The target is a peptidase domain protein from Methanomicrobiaceae.

Target sequence: MITCTASAQIIEEKNGYIVRSGYDVEEETGVLSMNSLASSLYSIRQGDINYHSNYVSSGKTLITYDVDWGDSDNDLGLQVVTPDGTYLGYYHDSIDGSTDGRIYLEISNPGDLSSGSWKGRVRGYSVSGTEYYDWEVIAA

Starting minibinder: MILSVKILVRPYRSPDGFYVLKILIFVAERGPDGEVRRYLYRIYFYRRDGKLYLARVEVEAAQ

Modelled complex:
């Protein structure tokens, strides 16, 4: 039996930032926390760019982006701009080894993340009609 | 009137660094005024000893 273990893989390193996609599927137990910076449903059409901004306080070491539309027929891209002006992406759902209509990123650096405004830009690269995506951002 | 439902089951990493399950339910419905409205239900479970426990339910209307 082949266990499909999705391992987080580094997809970009830039200006000290490490961008990983995918999940480590090893299960752990612990205290559950649901403190999202953002958690909202948005719409997007062909060629649109939706601009998102989330403030990250000092002392955070990891930020995650979860853009989920669940439709392999539409192509959305995500670009992240750090507070210090580093441009990461655009990333597509194919980057995590699956075209299941989801972009999941974990972004860290060797120290604390830059505090301030982290920007996310979701772009409709190929969209039939109107697509809807879940936008969830977590800093830890 | 429910027009469509899309259900997704997603692994989810909590801010505390452990895994849970997130269930997304995208709903399109037509109201009595003929307007189509879009909602997302987010259902989070944590897993312990092979069992799932309901942790959180959220509902969002499209922005």
């Amino acid at each position: 039996m082949i266990t499909c273990t999705a391992s987080a893989q580094i997809i970009e390193e830039k200006n000290g930032y490490i961008v990983r996609s995918g999940y480590d599927v090893e299960e752990e137990t612990g205290v559950l926390s649901m403190n999202s910076l953002a958690s909202s449903l948005y719409s997007i059409r062909q060629g649109d760019i939706n601009y998102h901004s989330n403030y990250v306080s000092s002392g955070k070491t990891l930020i995650t982006y979860d853009v989920d539309w669940g439709d392999s027929d539409n192509d959305l891209g995500l670009q992240v701009v750090t507070p210090d002006g580093t441009y990461l992406g655009y990333y597509h759902d194919s980057i995590d080894g699956s075209t299941d209509g989801r972009i999941y990123l974990e972004i860290s650096n060797p120290g604390d993340l830059s505090s301030g405004s982290w920007k996310g830009r979701v772009r409709g690269y190929s969209v039939s009609g109107t697509e809807y995506y879940d936008w969830e951002v977590i800093a830890a | 009137m429910i027009l469509s439902v899309k259900i997704l089951v997603r692994p989810y990493r909590s801010p505390d660094g452990f895994y849970v399950l997130k269930i997304l339910i995208f709903v399109a419905e037509r109201g009595p005024d003929g307007e189509v409205r879009r909602y997302l239900y987010r259902i989070y479970f944590y897993r312990r000893d092979g069992k799932l426990y309901l942790a959180r339910v959220e509902v969002e209307a499209a922005q």

All structures and binding effects here are computed rather than measured.

With threonine in place of Lys6, phenylalanine in place of Leu24 and alanine in place of Arg56, the binder is predicted to associate far less readily than the starting design. Originally, Lys6 hydrogen-bonds to the backbone of target Trp69 and forms a salt bridge with target Glu131, Leu24 rests against target Asp68 and Asp134, and Arg56 against target Met34. The mutant has no reliable bound structure. Losing the lysine's charge could matter, but the mutations can't be separated.

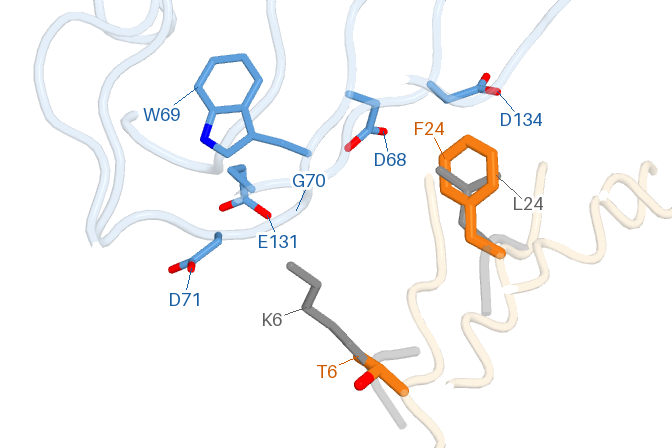
Phenylalanine in place of Leu24 and threonine in place of Lys6 near target Asp68, Glu131 and Asp134, with old side chains gray, new ones orange and target residues blue. The close-ups each come from a single predicted structure, whose polar contacts are dashed; some don't hold up in repeat predictions, and the text doesn't count them.

A mutant with phenylalanine in place of Leu24 and leucine in place of Tyr44 is expected to bind less tightly than the parent sequence, meaning the best design so far. Phe24 keeps the leucine's partners, but Leu44 loses the contact with target Met34 and has no hydroxyl to offer target Glu136. I suspect that loss, though the bulkier Phe24 may contribute.

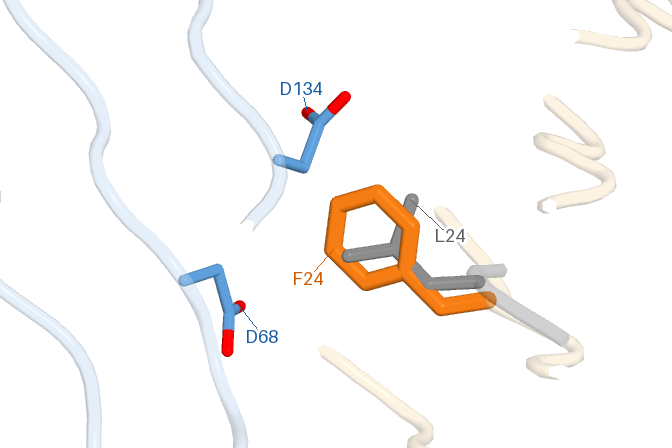
Phenylalanine in place of Leu24, beside target Asp68 and Asp134.

For leucine in place of Pro15 plus glutamate in place of Arg56, the predicted outlook is neutral. The loop proline touches target Ile138, and leucine also reaches target Met34 and Ala140. Meanwhile, binder positions 56 and 44 let go of that methionine, so gains and losses may cancel. Neither mutation is kept.

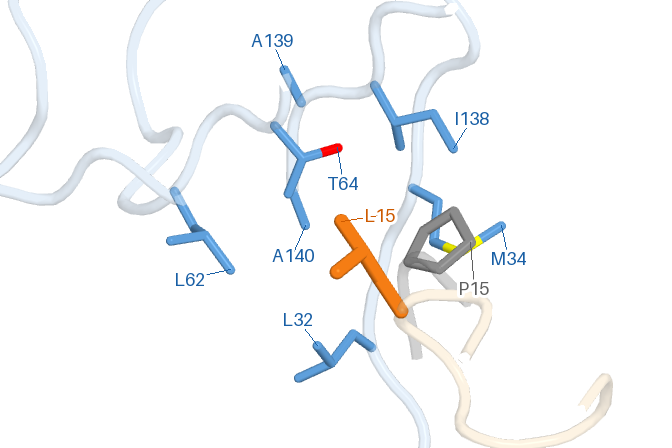
Leucine in place of Pro15, near target Met34, Ile138 and Ala140.

If I had to sum up the prediction for tyrosine in place of Val20 in a word, it'd be neutral. Valine only grazes target Leu32, whereas the larger ring lies against target Val25. That contact apparently brings no net benefit, and valine stays.

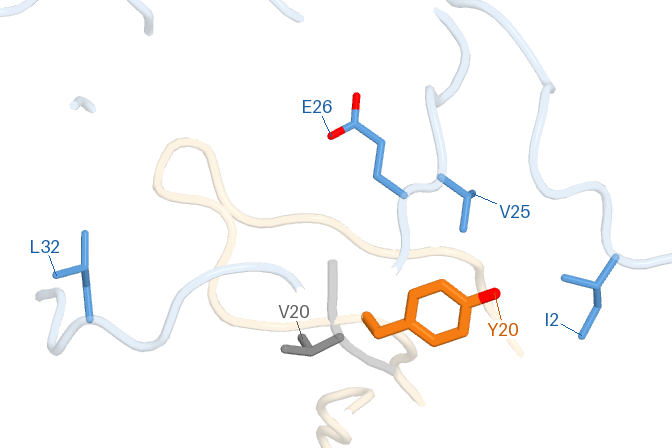
Tyrosine in place of Val20, near target Val25 and Leu32.

With tyrosine in place of Leu40, computed binding is much weaker. The leucine sits on the binder's third strand against target Leu41 and Asp134. The mutant finds no convincing placement, perhaps because a wide, rigid ring doesn't fit there.

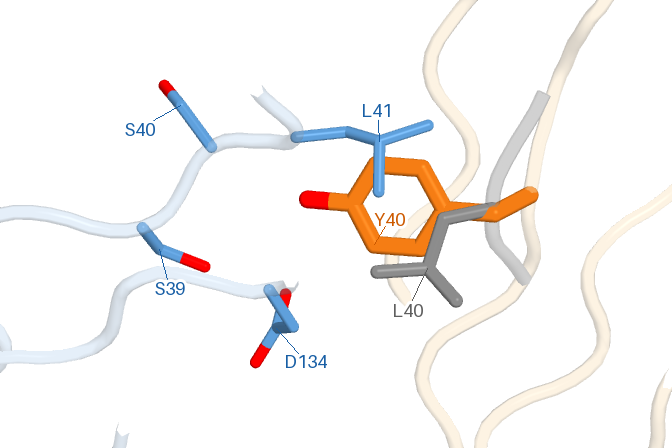
Tyrosine in place of Leu40, beside target Leu41 and Asp134.

Histidine in place of Arg38 seems to help predicted binding. Both residues lie against target Tyr132 and hydrogen-bond to it, but the compact ring may do so with less flexibility to give up. Elsewhere, binder Tyr12 gains a hydrogen bond to target Glu136, and binder Pro15 reaches target Ala140. This mutant becomes the parent sequence.

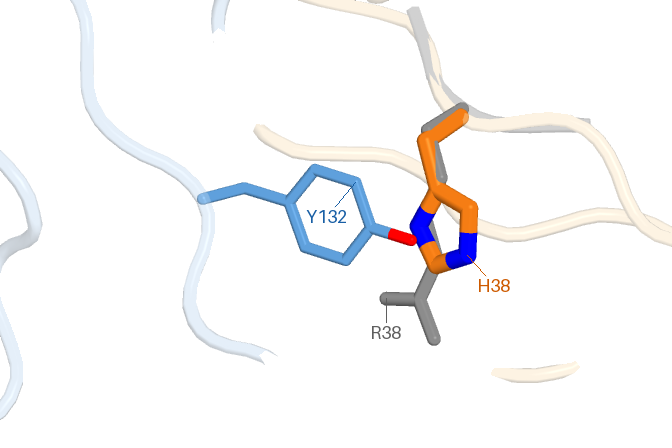
Histidine in place of Arg38, beside target Tyr132.

Put valine in place of Phe26, valine in place of His38 and threonine in place of Arg42, and the modelled binder associates far less readily. In the parent sequence, Phe26 nestles against target Leu41, Tyr132 and Tyr133, His38 bonds to target Tyr132, and Arg42 engages target Ser39 and Asp134. The short, branched replacements probably can't span those distances, and no dependable complex emerges.

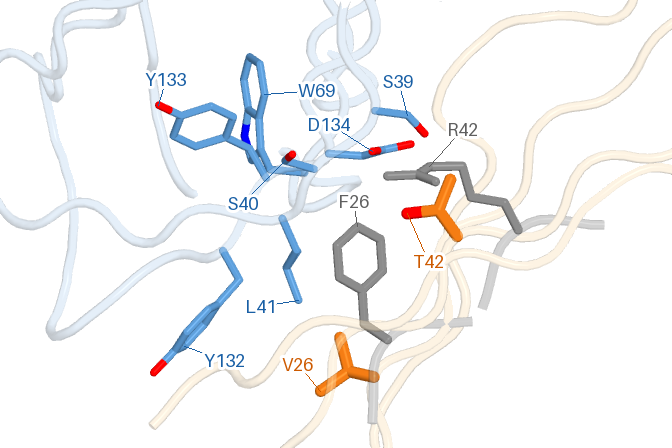
Valine in place of Phe26 and threonine in place of Arg42, overlaid on the earlier pose near target Leu41, Tyr132 and Asp134.

The mutant with arginine in place of Lys22 should, by prediction, bind about as well as the parent sequence. Either side chain forms salt bridges with target Asp66 and Glu136 while sitting near the like charge of target Arg102. The binder shifts, trading some hydrogen bonds for a salt bridge from its Arg42 to target Glu136. Lysine stays.

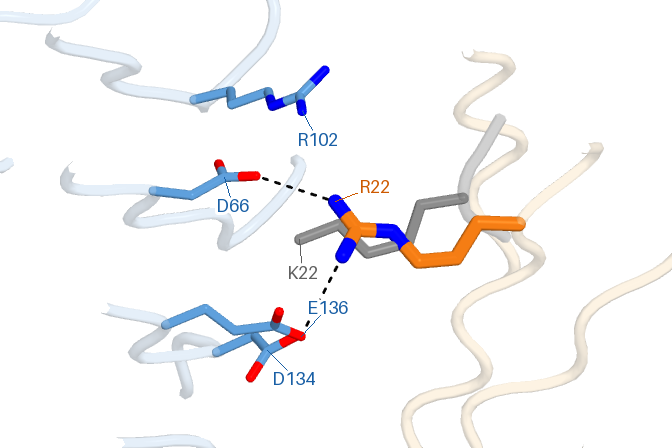
Arginine in place of Lys22, near target Asp66, Arg102 and Glu136.

With alanine in place of Phe26 and phenylalanine in place of His38, the computed outlook is strongly negative. Alanine removes the ring that covers target Leu41, Tyr132 and Tyr133, while Phe38 can't reproduce histidine's hydrogen bond to target Tyr132. Either loss could explain why the mutant has no well-defined binding mode.

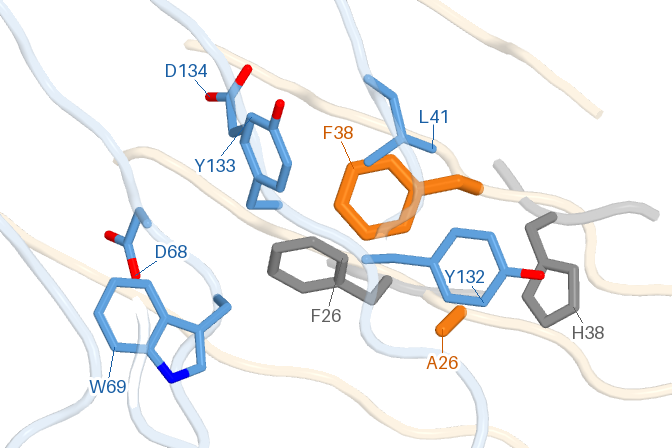
Alanine in place of Phe26 and phenylalanine in place of His38, overlaid on the earlier pose near target Leu41, Tyr132 and Tyr133.

My short verdict on the prediction for leucine in place of His38 alone is much worse. The binder can't be placed reliably even with its Phe26 intact. Arginine and histidine both hydrogen-bond to target Tyr132 and leucine can't, so I infer that this position needs a polar group as well as bulk.

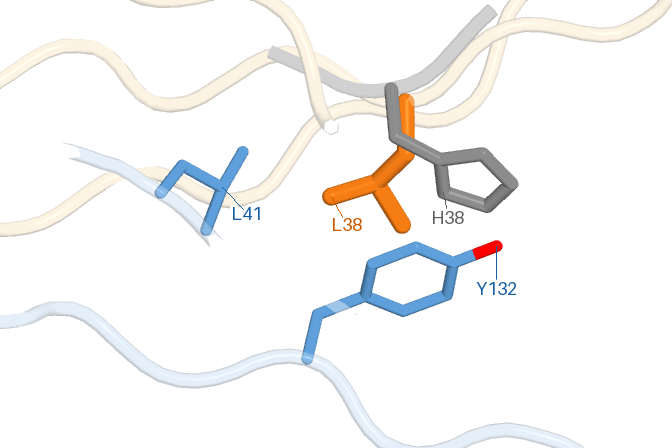
Leucine in place of His38, near target Leu41 and Tyr132.

Predicted binding is weaker with glutamate in place of Arg47, alanine in place of Glu60 and valine in place of Gln63. Position 47 loses a marginal contact with target Thr29, and Ala60 only brushes target Ser40, where glutamate sits snugly. Val63 preserves the backbone hydrogen bond to target Leu41 and the contact with target Tyr42. The binder also shifts, losing hydrogen bonds from its residues 11 to 13, but I can't pin that on one mutation.

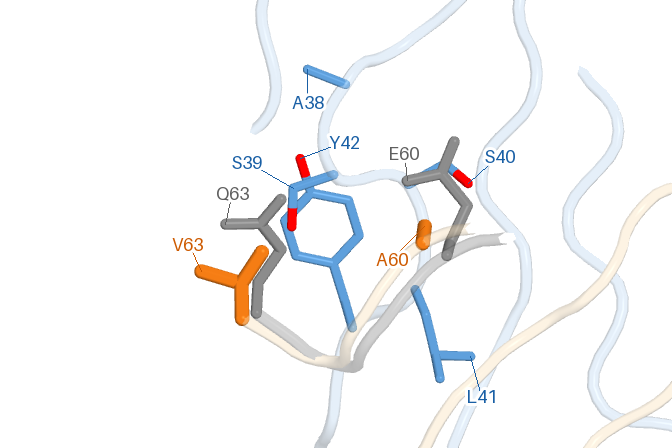
Valine in place of Gln63 and alanine in place of Glu60, near target Ser40, Leu41 and Tyr42.

Histidine in place of Tyr12 appears to hurt modelled binding. The loop tyrosine leans on target Glu136 and hydrogen-bonds to it, whereas histidine hardly reaches target Asp66, Arg102 or Glu136. It is probably too short to stand in for the phenol.

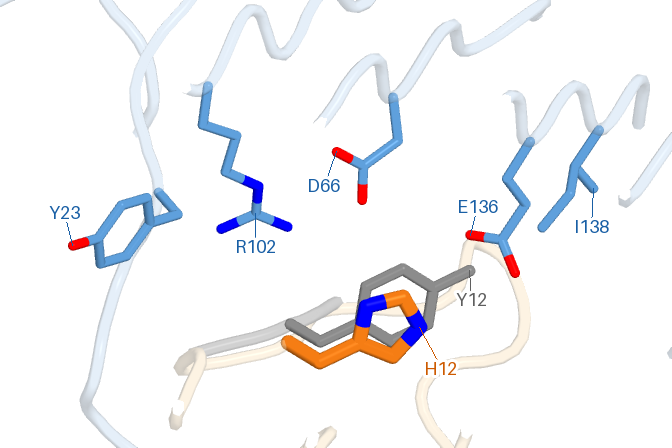
Histidine in place of Tyr12, near target Asp66, Arg102 and Glu136.

Given arginine in place of Leu40 and valine in place of Ala62, the binder is predicted to associate more readily. Arginine's flexible stem keeps leucine's contacts with target Leu41 and Asp134, and its charged tip adds a salt bridge to that aspartate. Valine, near the binder's C-terminus, retains target Leu41 and Tyr132 and picks up target Tyr42 and Ser43. Either could supply the gain, and both enter the parent sequence.

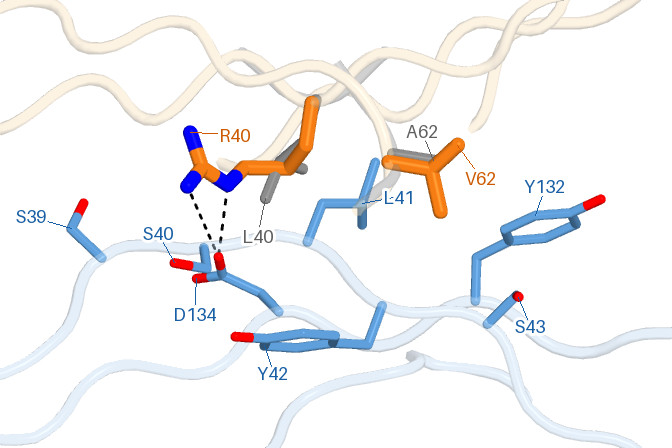
Valine in place of Ala62 and arginine in place of Leu40, near target Leu41, Tyr42 and Asp134.

A mutant with isoleucine in place of Leu8 and valine in place of Pro15 is expected to bind less tightly. Ile8 meets target Gly70 just as leucine does. Val15, however, leaves proline's hydrophobic patch of target Met34, Ile138 and Ala140 and merely skims target Glu28, making the loop mutation the likelier cause.

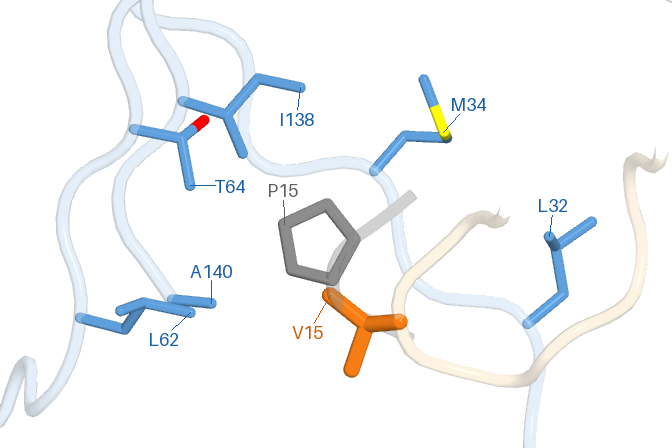
Valine in place of Pro15, near target Met34, Ile138 and Ala140.

For phenylalanine in place of Leu24, glutamate in place of Arg42 and serine in place of Val62, the predicted outlook is very poor. Arg42 pairs with target Asp134 and Glu136, so glutamate there would probably be repelled. Serine also offers less nonpolar surface around target Leu41, and Phe24 adds bulk beside target Asp68. Without a trustworthy complex, these remain guesses.

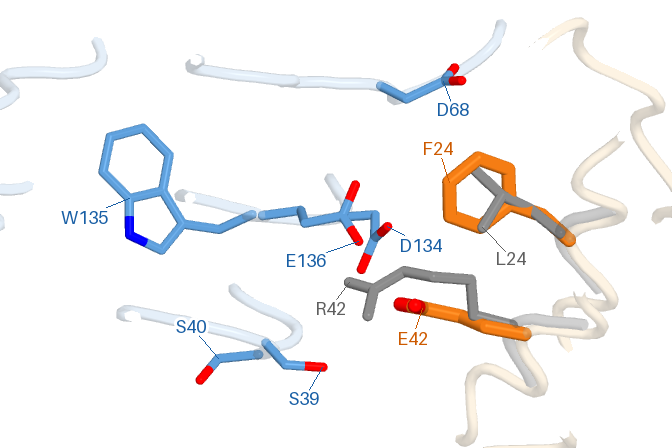
Glutamate in place of Arg42 and phenylalanine in place of Leu24, overlaid on the earlier pose near target Asp68, Asp134 and Glu136.

I'd sum up the computed result for arginine in place of Lys6, arginine in place of Lys22 and tyrosine in place of Phe26 as far worse. The arginines preserve the lysines' salt bridges, and Arg6 adds one to target Asp71. Tyr26 hydrogen-bonds to the backbone of target Asp68 and Asp134 but loses target Tyr132 and Tyr133. Since Arg22 alone is neutral in an earlier background, I suspect the lost aromatic packing, without ruling out Arg6.

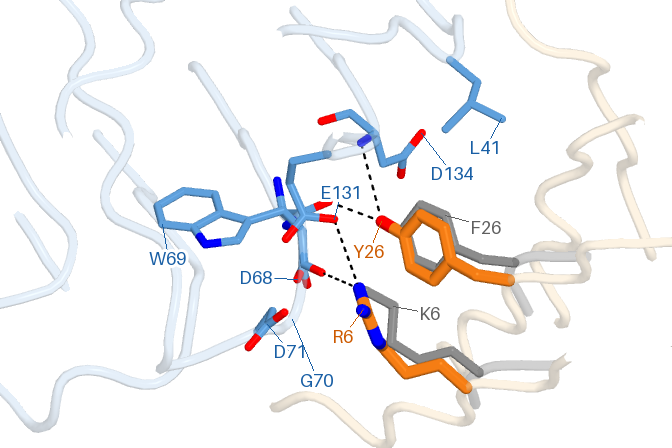
Tyrosine in place of Phe26 and arginine in place of Lys6, near target Leu41, Asp71 and Glu131.

Modelled binding is much weaker with serine in place of Pro11, glutamine in place of Phe26 and aspartate in place of Glu60. Ser11 loses proline's backbone hydrogen bonds to target Tyr23 and Arg102. Gln26 keeps target Leu41 but not target Tyr132 or Tyr133, while position 60 remains peripheral. That again suggests Phe26 matters, although the proline's rigidity may too.

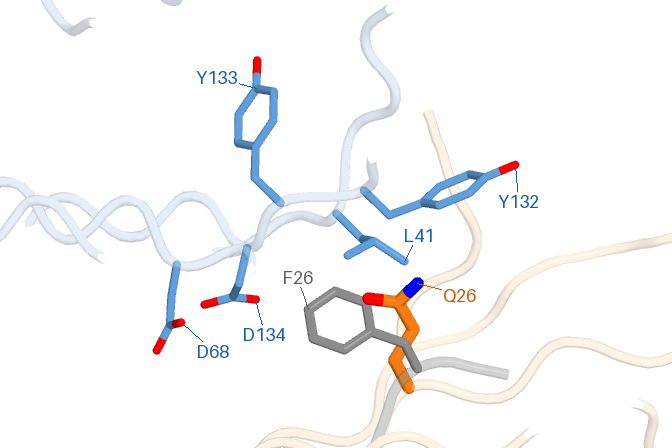
Glutamine in place of Phe26, near target Leu41, Tyr132 and Tyr133.

Leucine in place of Pro15, now on its own, seems to hurt predicted binding. It contacts target Val31 instead of target Met34, Ile138 and Ala140, and binder Asp16 loses the methionine too. Proline may hold the loop over that patch. Leucine does reach the patch in the earlier, neutral pairing with Glu56, so its effect appears to depend on the surrounding sequence.

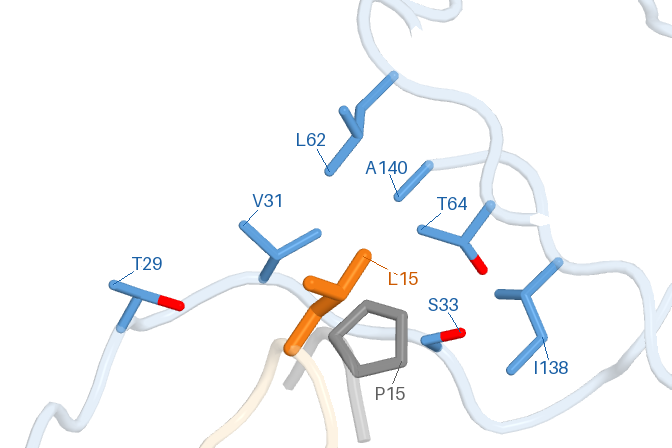
Leucine in place of Pro15, near target Val31, Ile138 and Ala140.

With arginine in place of Phe18, glutamate in place of Arg56 and aspartate in place of Glu60, the binder is computed to associate more readily than the parent sequence. Positions 18 and 56 have no lasting target contact before or after, and either acid at 60 only grazes target Ser39, Ser40 and Leu41. The contacts don't explain this gain. All three mutations are kept.

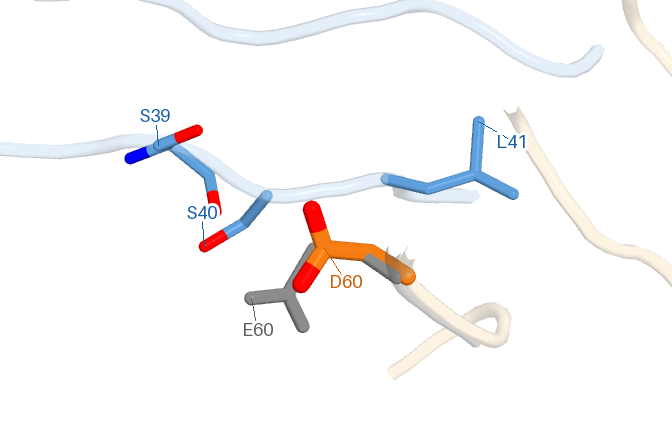
Aspartate in place of Glu60, near target Ser39, Ser40 and Leu41.

That mutant is the best design overall. It carries Arg18, His38, Arg40, Glu56, Asp60 and Val62, has a confidently modelled interface, and is predicted to bind far better than the start.

Final sequence: MILSVKILVRPYRSPDGRYVLKILIFVAERGPDGEVRHYRYRIYFYRRDGKLYLAEVEVDAVQ

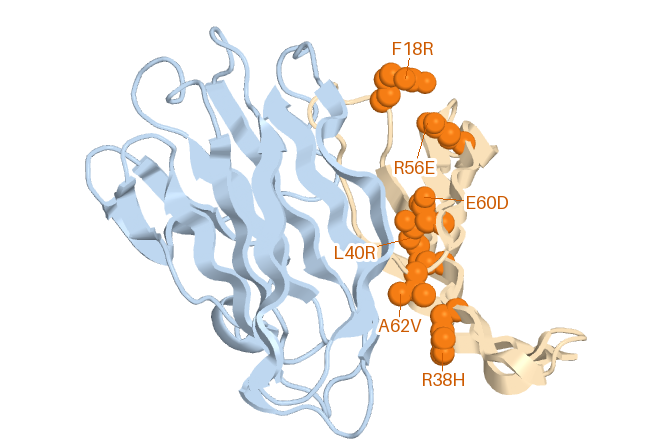
The whole final complex, with the target pale blue, the binder pale orange and side chains that differ from the start as orange spheres.

Against this target, the predictions favor positive side chains facing its acidic surface. That means binder Lys6 at target Glu131, binder Arg10 at target Asp68 and Asp100, lysine or arginine at binder position 22 for target Asp66 and Glu136, and binder Arg40 and Arg42 at target Asp134. Around target Leu41 and Tyr132, they favor a binder with phenylalanine at 26, a hydrogen-bonding residue at 38, preferably histidine, and a small hydrophobic one such as valine at 62. They also support keeping binder Tyr12 and probably Tyr44 to reach target Glu136, and binder Pro15 over target Met34 and Ile138.

On the binder, the predictions argue directly against tyrosine at 40, leucine at 38 and histidine at 12. I'd also avoid replacing Phe26, making position 42 acidic or enlarging Leu24 to phenylalanine, although that evidence comes only from combined mutations.